How can a small protein grip a surface that is partly oily and partly charged? The site in question, on a UPF0033 domain-containing protein from Thermoprotei, set leucine, valine and phenylalanine beside arginine, lysine and aspartate. A partner had to cover nonpolar groups without stranding charges away from water.

The target's sequence was: MSVGGIPVKTLDFRGEDCPGPLVKTLRELSKMEKGGKVLVLTTSKQCVDLLRQAVDAFRVAEIVVRESGGVYEILLEKTVDGGEVEPV

The starting design, a 92-residue minibinder that met the site mainly with its third and fourth helices, was: NKLKDFLLKIKDEEDGAEFLAENKDEILKLIEELKASGNIDDKKYEMLKMMIEELLEELEEFEELDEEEKEEYQREYAEFFKYFIRIIKKNQ

Folding the sequences together gives this model.
């Protein structure tokens, strides 16, 4: 699905229980540059709640949730760079 | 910081995911210590614990992967875990 004409990577977890989808989403976020977007599809309110909690805990993305026909559409936009690991 | 040292060791190991499984109890103990010392709050602790437990369940699928897939999984796994630990430490 495109948002504003820019392709957005979609992670389709409809029919799956968390926390698997949560962890997979966080892995994608960790690889993304600031401003990158991912769309998550789930039928699980638990997954929505867990993603909100993760975003609140780590503050690495903005989250917008829409519901249509029993499907939650979760748009995540990365707010910090995540592709680099600082040297020790 | 023992958790940071652990992450560096995982980065240097060819079988990072397998190394994590062999040290699961130690990693969980270190996260407990971070919570007890006030370095992470309850919400961060619960999220990290959930992430580790799910990643260990994914390890059961590890033996079904070919060698190229194992190498990619280990690399992503190590960077994923280190990324979120660094985020937590930065916010301290």
């Amino acid at each position: 699905m495109s948002v504003g004409g820019i392709p957005v990577k979609t992670l389709d977890f409809r029919g799956e229980d968390c926390p698997g989808p949560l962890v997979k989403t966080l892995r994608e976020l960790s690889k993304m540059e600031k401003g990158g977007k991912v769309l998550v599809l789930t039928t699980s309110k638990q997954c929505v709640d867990l993603l909100r909690q993760a975003v609140d805990a780590f503050r690495v993305a903005e989250i917008v949730v829409r519901e249509s026909g029993g499907v939650y559409e979760i748009l995540l936009e990365k707010t910090v760079d995540g592709g680099e690991v600082e040297p020790v | 910081n023992k958790l940071k040292d652990f992450l560096l060791k995982i980065k240097d190991e060819e079988d990072g995911a397998e190394f994590l499984a062999e040290n699961k109890d130690e990693i969980l103990k270190l996260i407990e210590e971070l919570k007890a010392s006030g370095n992470i709050d309850d919400k961060k602790y619960e999220m990290l614990k959930m992430m580790i437990e799910e990643l260990l369940e994914e390890l059961e699928e590890f033996e079904e992967l070919d060698e190229e897939e194992k190498e990619e999984y280990q690399r992503e796994y190590a960077e994923f875990f280190k990324y979120f630990i660094r985020i937590i430490k930065k916010n301290q």

All structures here, and the effect of every mutation, came from structure prediction rather than measurement. Each design was made from the best one so far, the incumbent, and compared with it.

## Design 1: I87F

Ile87, on the binder's fourth helix, lay against the target's Phe58 and Val60. Replacing it with phenylalanine was predicted to improve binding, and this design became the incumbent.

The ring kept Phe58 and exchanged Val60 for Ala57, perhaps covering that nonpolar patch more fully. Other contacts moved too: binder Lys43 lost its salt bridge to target Asp56, while binder Lys44 gained a hydrogen bond to target Gln53.

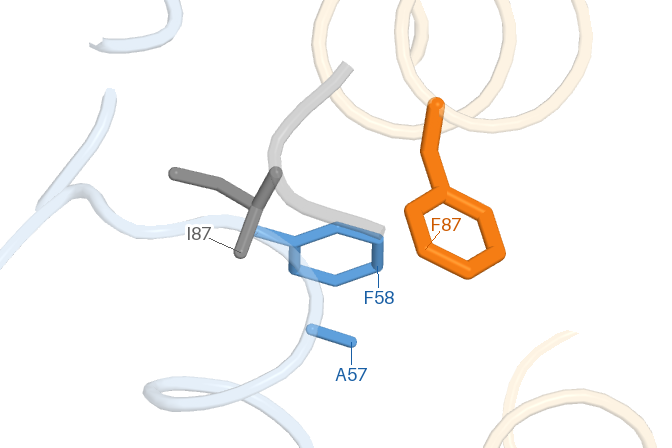
I87F beside the target's Ala57 and Phe58, with the old side chain gray, the new one orange and target residues blue. Throughout, dashed lines are the polar contacts of just the one model drawn; the description keeps to bonds found in a majority of the models.

## Design 2: E58D, F80Y and F87L

Binder Glu58 formed a salt bridge with target Arg27, Phe80 touched target Leu26, and Phe87 covered target Ala57 and Phe58. With aspartate, tyrosine and leucine in their places, the design scored far below the incumbent.

It could not be placed reliably on the target. A shorter acid, an added hydroxyl or a lost ring might each have hurt, but their effects could not be separated.

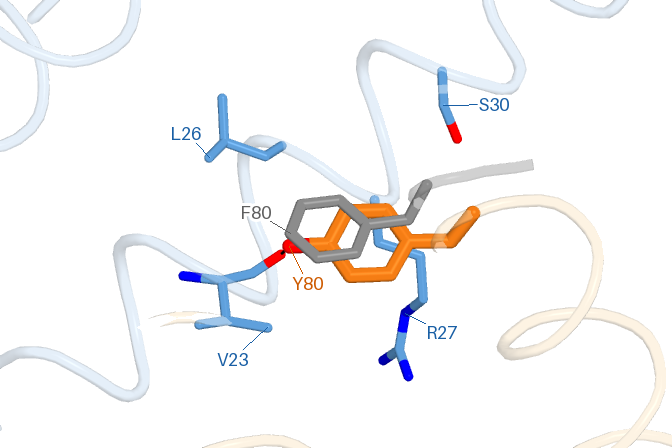
F80Y with the target's Val23, Leu26, Arg27 and Ser30.

## Design 3: E54L

On the binder's third helix, Glu54 rested against the target's Pro19, Gly20 and Val23. Leucine here brought a large predicted loss.

No dependable binding arrangement emerged, although the neighbors were nonpolar. Target Gly20 lay at the start of a helix, where free backbone NH groups often welcome a carboxylate, so the charge may have mattered. The contacts alone did not establish that.

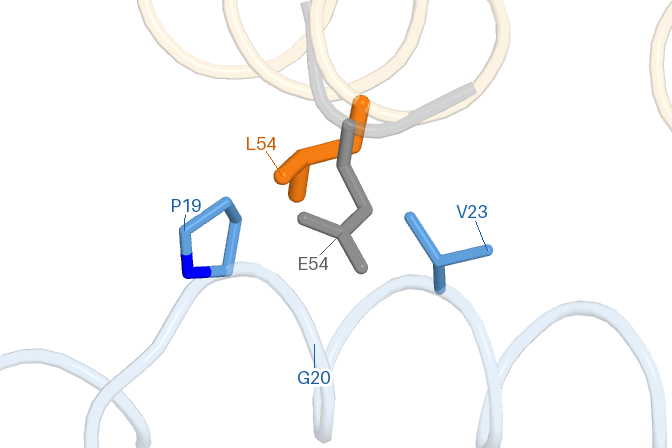
E54L near the target's Pro19, Gly20 and Val23.

## Design 4: E54P

The same glutamate, still against target Pro19, Gly20 and Val23, next became proline. The modelled interaction got much weaker.

Again the binder's position was uncertain. Proline lacks the backbone NH that a helix needs and could have distorted this one. But helix-friendly leucine had also fared badly, so losing glutamate itself was the simpler shared explanation.

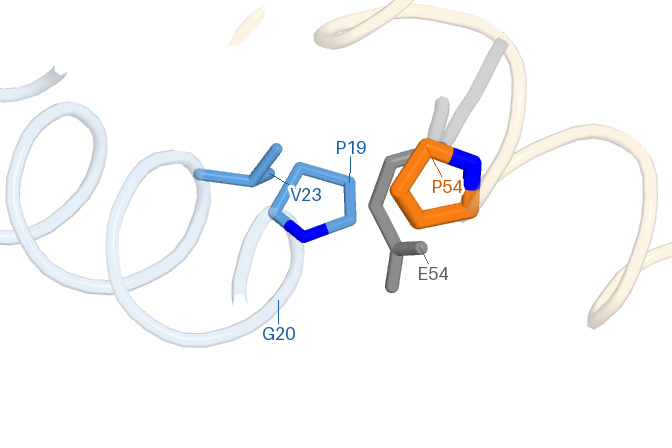
E54P with the target's Pro19, Gly20 and Val23.

## Design 5: E76Q, F80I and R86N

Along the fourth helix, Glu76 touched target Arg27 and formed a salt bridge with target Lys31, Phe80 met target Leu26, and Arg86 met target Val85. Changing them to glutamine, isoleucine and asparagine was predicted to stabilize the complex, and all three were carried forward.

Gln76 kept Arg27 but lost the salt bridge, Ile80 leaned on Arg27, and Asn86 stayed with Val85. Elsewhere, binder Met47 gained contact with target Phe58, and binder Met51 with target Leu26. A closer seating of these methionines may have helped, though no single mutation could take the credit.

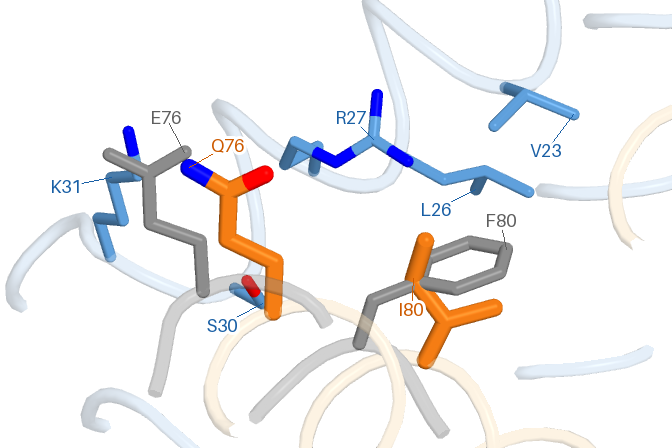
F80I and E76Q among the target's Val23, Leu26, Arg27, Ser30 and Lys31.

## Design 6: K90R

Near the end of the fourth helix, Lys90 touched the target's Val88. The arginine version scored above the incumbent and replaced it.

Arg90 donated a hydrogen bond to the backbone of target Ala57 and lay against target Arg59. Two positive charges so close might have been expected to repel, but flat guanidinium groups can tolerate each other, and the backbone bond plausibly outweighed the cost.

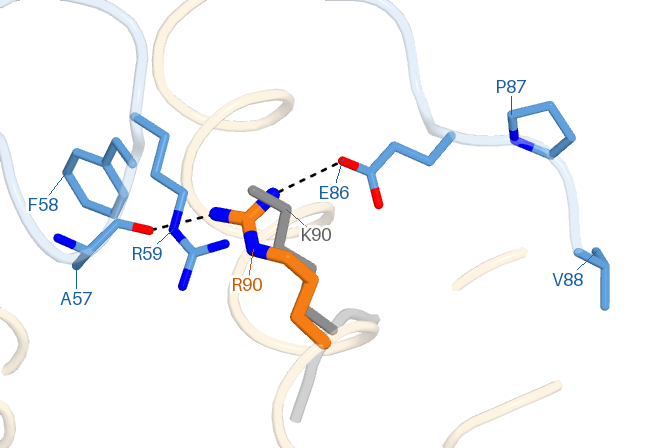
K90R with the target's Ala57, Phe58, Arg59 and Val88.

## Design 7: R90W

That arginine, bonded to the target's Ala57 backbone and close to Arg59, was then exchanged for tryptophan. The change was predicted to impair binding severely, so arginine stayed.

The complex had no trustworthy geometry. Tryptophan removed the pairing of like charges, but its rigid ring probably could not reproduce arginine's reach to the backbone.

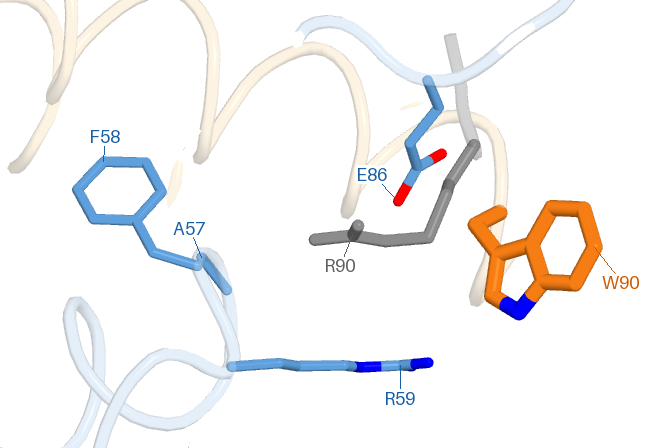
R90W near the target's Ala57, Phe58, Arg59 and Glu86.

## Design 8: N86I

By now, binder Asn86 touched target Val85 and hydrogen-bonded to the backbone of target Glu86. With isoleucine there, the modelled interaction got weaker, and asparagine was retained.

Ile86 made no lasting contact with the target. Its side chain could not form a hydrogen bond, and this loop apparently offered too little nonpolar surface to compensate.

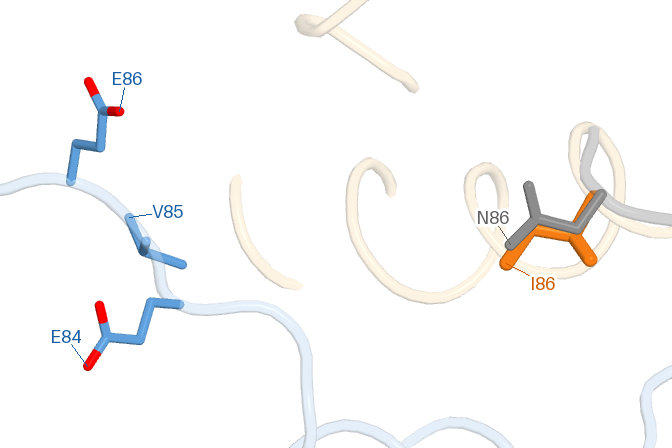
N86I beside the target's Glu84, Val85 and Glu86.

## Design 9: M50Y and Y83V

Binder Met50 lay against target Pro19 and Leu50, while binder Tyr83 spanned target Ser30, Phe58, Val60 and Gly83. Putting tyrosine at 50 and valine at 83 was predicted to destabilize the complex greatly.

The binder shifted on the target. Tyr50 kept Leu50 but lost Pro19, and Val83 only grazed Leu26, Arg27 and Val85. Binder Lys43 and Lys44 also let go of target Gln53. Added bulk in one place and missing bulk in another may have tilted the helices, but either mutation could have been responsible.

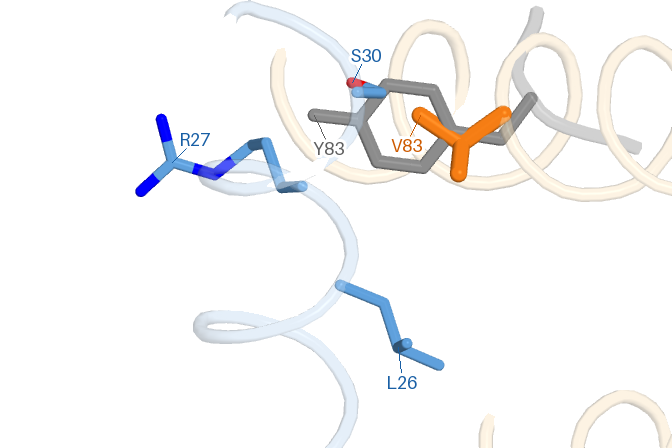
Y83V with the target's Leu26, Arg27 and Ser30.

## Design 10: L48E

Leu48, on the third helix, touched the target's Phe58. Its mutation to glutamate scored far below the incumbent.

The prediction gave no firm placement for the binder. A carboxylate against a phenyl ring would give up water without gaining a charged partner, a likely reason for the loss.

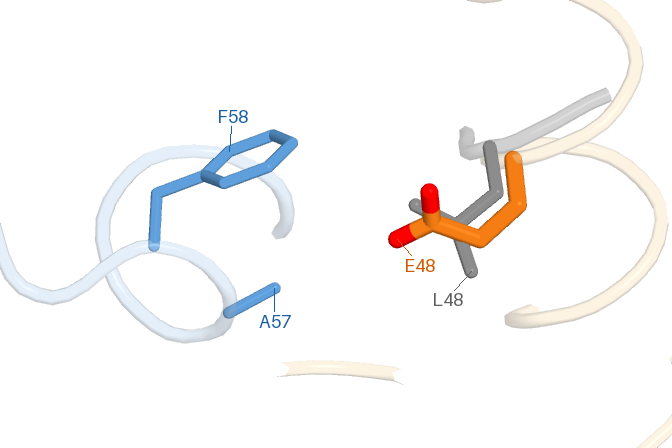
L48E near the target's Ala57 and Phe58.

## Design 11: M50Q

Met50, the binder's contact with target Pro19 and Leu50, was now changed alone, to glutamine. A large predicted loss followed.

Gln50 held no consistent contact. Binder Glu54 also lost target Pro19, and binder Lys44 lost target Gln53 and Asp56. Since glutamine is about as long as methionine, its polarity was the probable trouble.

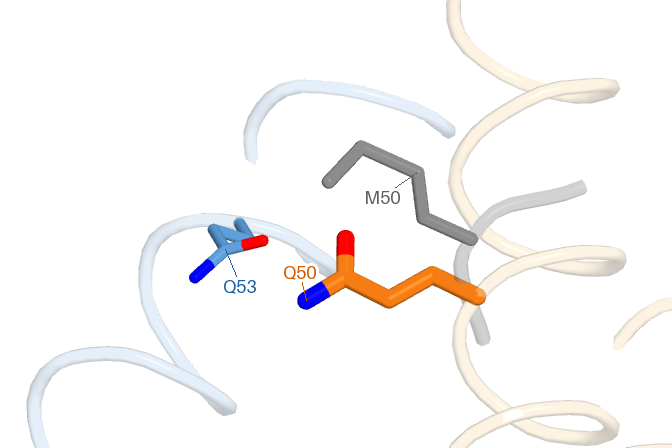
M50Q with the target's Gln53.

## Design 12: E79T

Glu79, on the fourth helix, touched the target's Ser30. Threonine gave a predicted gain, making this design the new incumbent.

Thr79 kept Ser30 and added target Gly83, while binder Lys82 came against target Val85. A short, uncharged side chain may have let the target's acid-rich terminal loop settle closer.

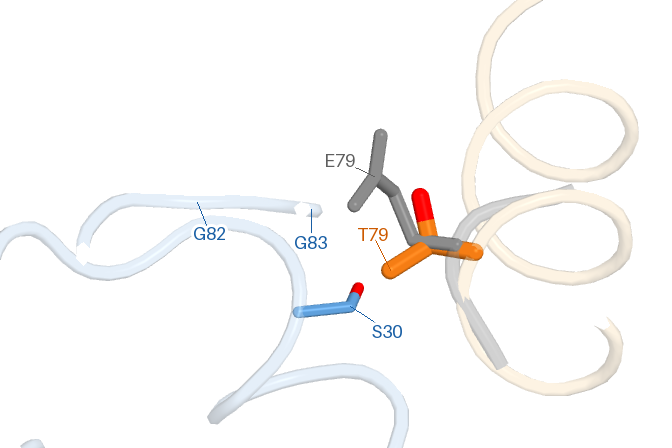
E79T with the target's Ser30, Gly82 and Gly83.

## Design 13: Y83R

Binder Tyr83 now touched target Ser30, Phe58, Val60 and Val85, and hydrogen-bonded to the backbone of target Gly82. When it became arginine, the modelled interaction got far weaker.

No convincing complex was obtained. Arginine had length and hydrogen-bond donors, but it brought a charge among nonpolar neighbors. Together with the earlier valine design, this suggested a need for the broad aromatic ring.

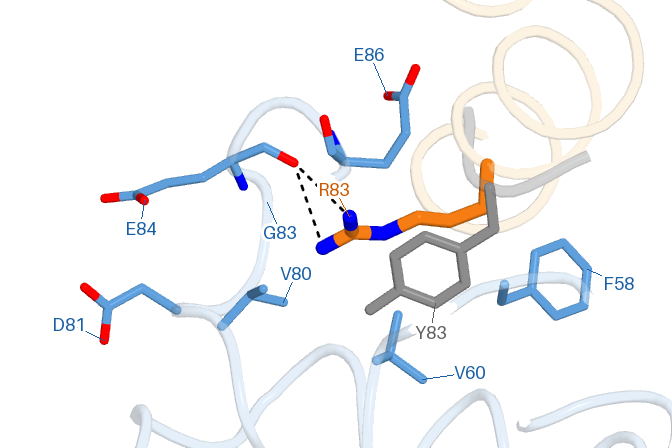
Y83R with the target's Phe58, Val60, Gly83 and Glu84.

## Design 14: I80Q and K89Y

Binder Ile80 lay against target Leu26 and Arg27, and binder Lys89 against target Val88. Glutamine at 80 with tyrosine at 89 was predicted to impair binding greatly.

The binder's placement became unreliable. A polar group beside Leu26 was a reasonable suspect, as it had been with F80Y, but neither mutation at 80 was tested alone.

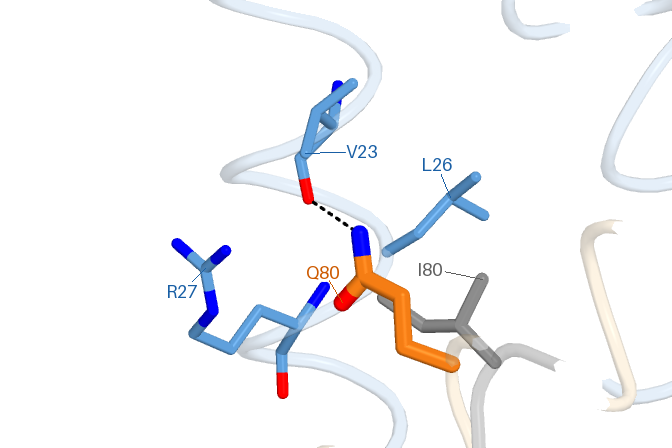
I80Q beside the target's Val23, Leu26 and Arg27.

## Design 15: M47Y and M50W

Binder Met47 fitted among target Leu50, Gln53, Ala54 and Phe58, with binder Met50 a turn away against target Pro19 and Leu50. Making them tyrosine and tryptophan produced a design that scored far below the incumbent.

It had no well-defined docking arrangement. Methionine can bend to fit a surface, whereas rigid rings may have propped the helix away. Which ring mattered more remained unknown.

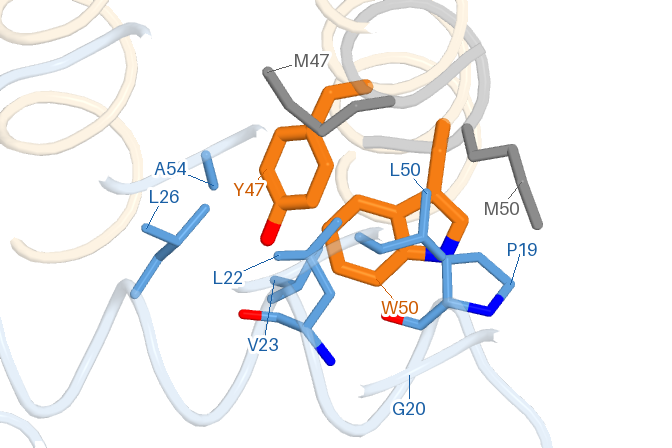
M47Y and M50W among the target's Pro19, Val23, Leu26, Leu50 and Ala54.

## Design 16: M51E

Met51, also on the third helix, bridged the target's Leu26 and Phe58. Glutamate in its place was predicted to destabilize the complex severely.

The model could not settle how the partners met. As at position 48, the likely cost was burying a charge against a hydrophobic surface.

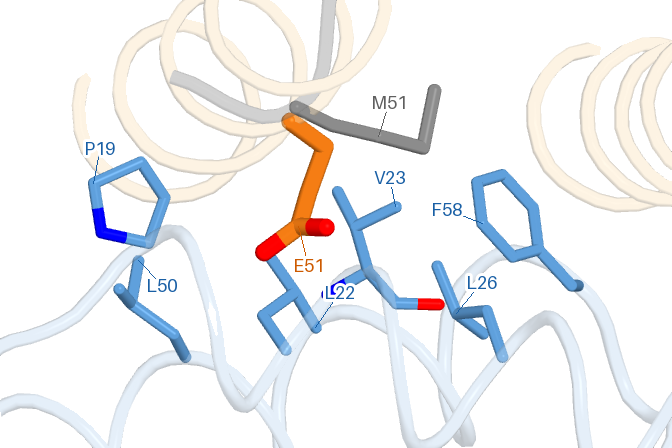
M51E with the target's Leu22, Val23, Leu26 and Phe58.

## Design 17: Y73I and Q76E

Binder Tyr73 touched target Arg27, and binder Gln76 hydrogen-bonded to the same arginine. With isoleucine at 73 and glutamate restored at 76, the modelled interaction got stronger, and both mutations were kept.

Ile73 only brushed Arg27, but Glu76 formed salt bridges with target Arg27 and Lys31, and binder Glu72 also paired with Lys31. Binder Lys82 lost its hold on the target's terminal loop. Better charge pairing was a plausible explanation, although the smaller residue at 73 may have contributed.

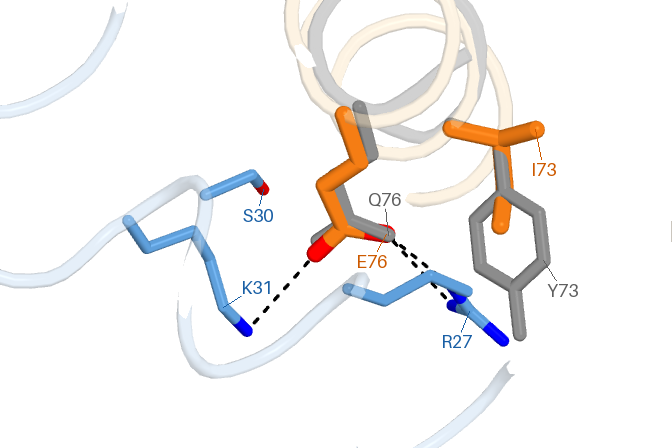
Q76E and Y73I with the target's Arg27, Ser30 and Lys31.

## Design 18: E76W

Binder Glu76, paired with target Arg27 and Lys31, was mutated to tryptophan. The result was a large predicted loss.

No reliable bound structure remained. Uncharged glutamine had been tolerated here, so the missing charge was probably only part of the reason, with the ring's bulk and low polarity adding to it.

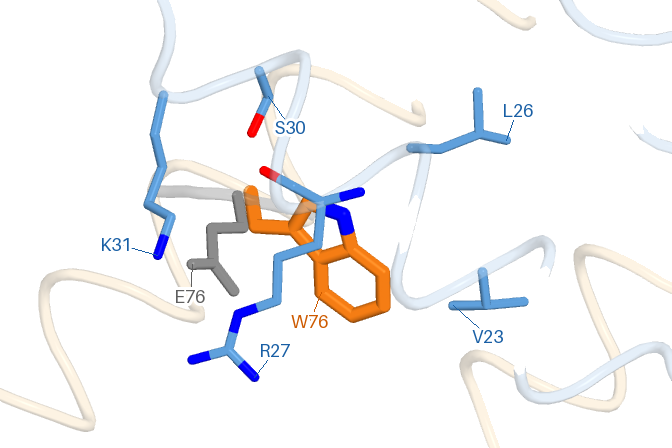
E76W near the target's Leu26, Arg27, Ser30 and Lys31.

The best design overall was design 17, which carried Y73I, E79T, F80I, R86N, I87F and K90R. It scored far above the start, and its interface was predicted with confidence.

Its sequence was: NKLKDFLLKIKDEEDGAEFLAENKDEILKLIEELKASGNIDDKKYEMLKMMIEELLEELEEFEELDEEEKEEIQREYATIFKYFINFIKRNQ

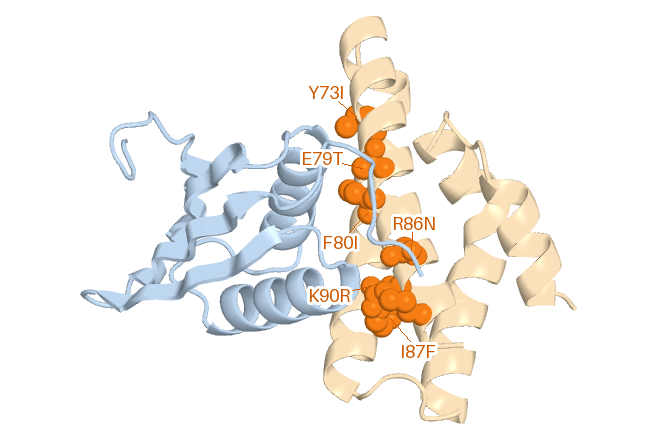
The whole final complex, with the target pale blue, the binder pale orange and side chains that differ from the start as orange spheres.

So what did this target want? At the center, the predictions favored nonpolar side chains over its Pro19, Leu26, Leu50 and Phe58. The binder supplied flexible methionines at 47, 50 and 51, leucine at 48, isoleucine at 80, and aromatic rings at 83 and 87. The evidence was less direct for 47 and 80, which changed only alongside other positions.

Around that center, they favored specific polar partners: binder acids at 58, 72 and 76 facing target Arg27 and Lys31, though only 76 was tested alone, and glutamate at 54 beside target Pro19 and Gly20. Along the target's loops and helix ends, they preferred a small threonine at binder position 79, with asparagine at 86 and arginine at 90 bonding to the backbone.

The predictions argued against charged or amide side chains on the nonpolar patch, against bulky rings in place of the methionines, and against trading well-placed polar residues at the rim for hydrophobic ones.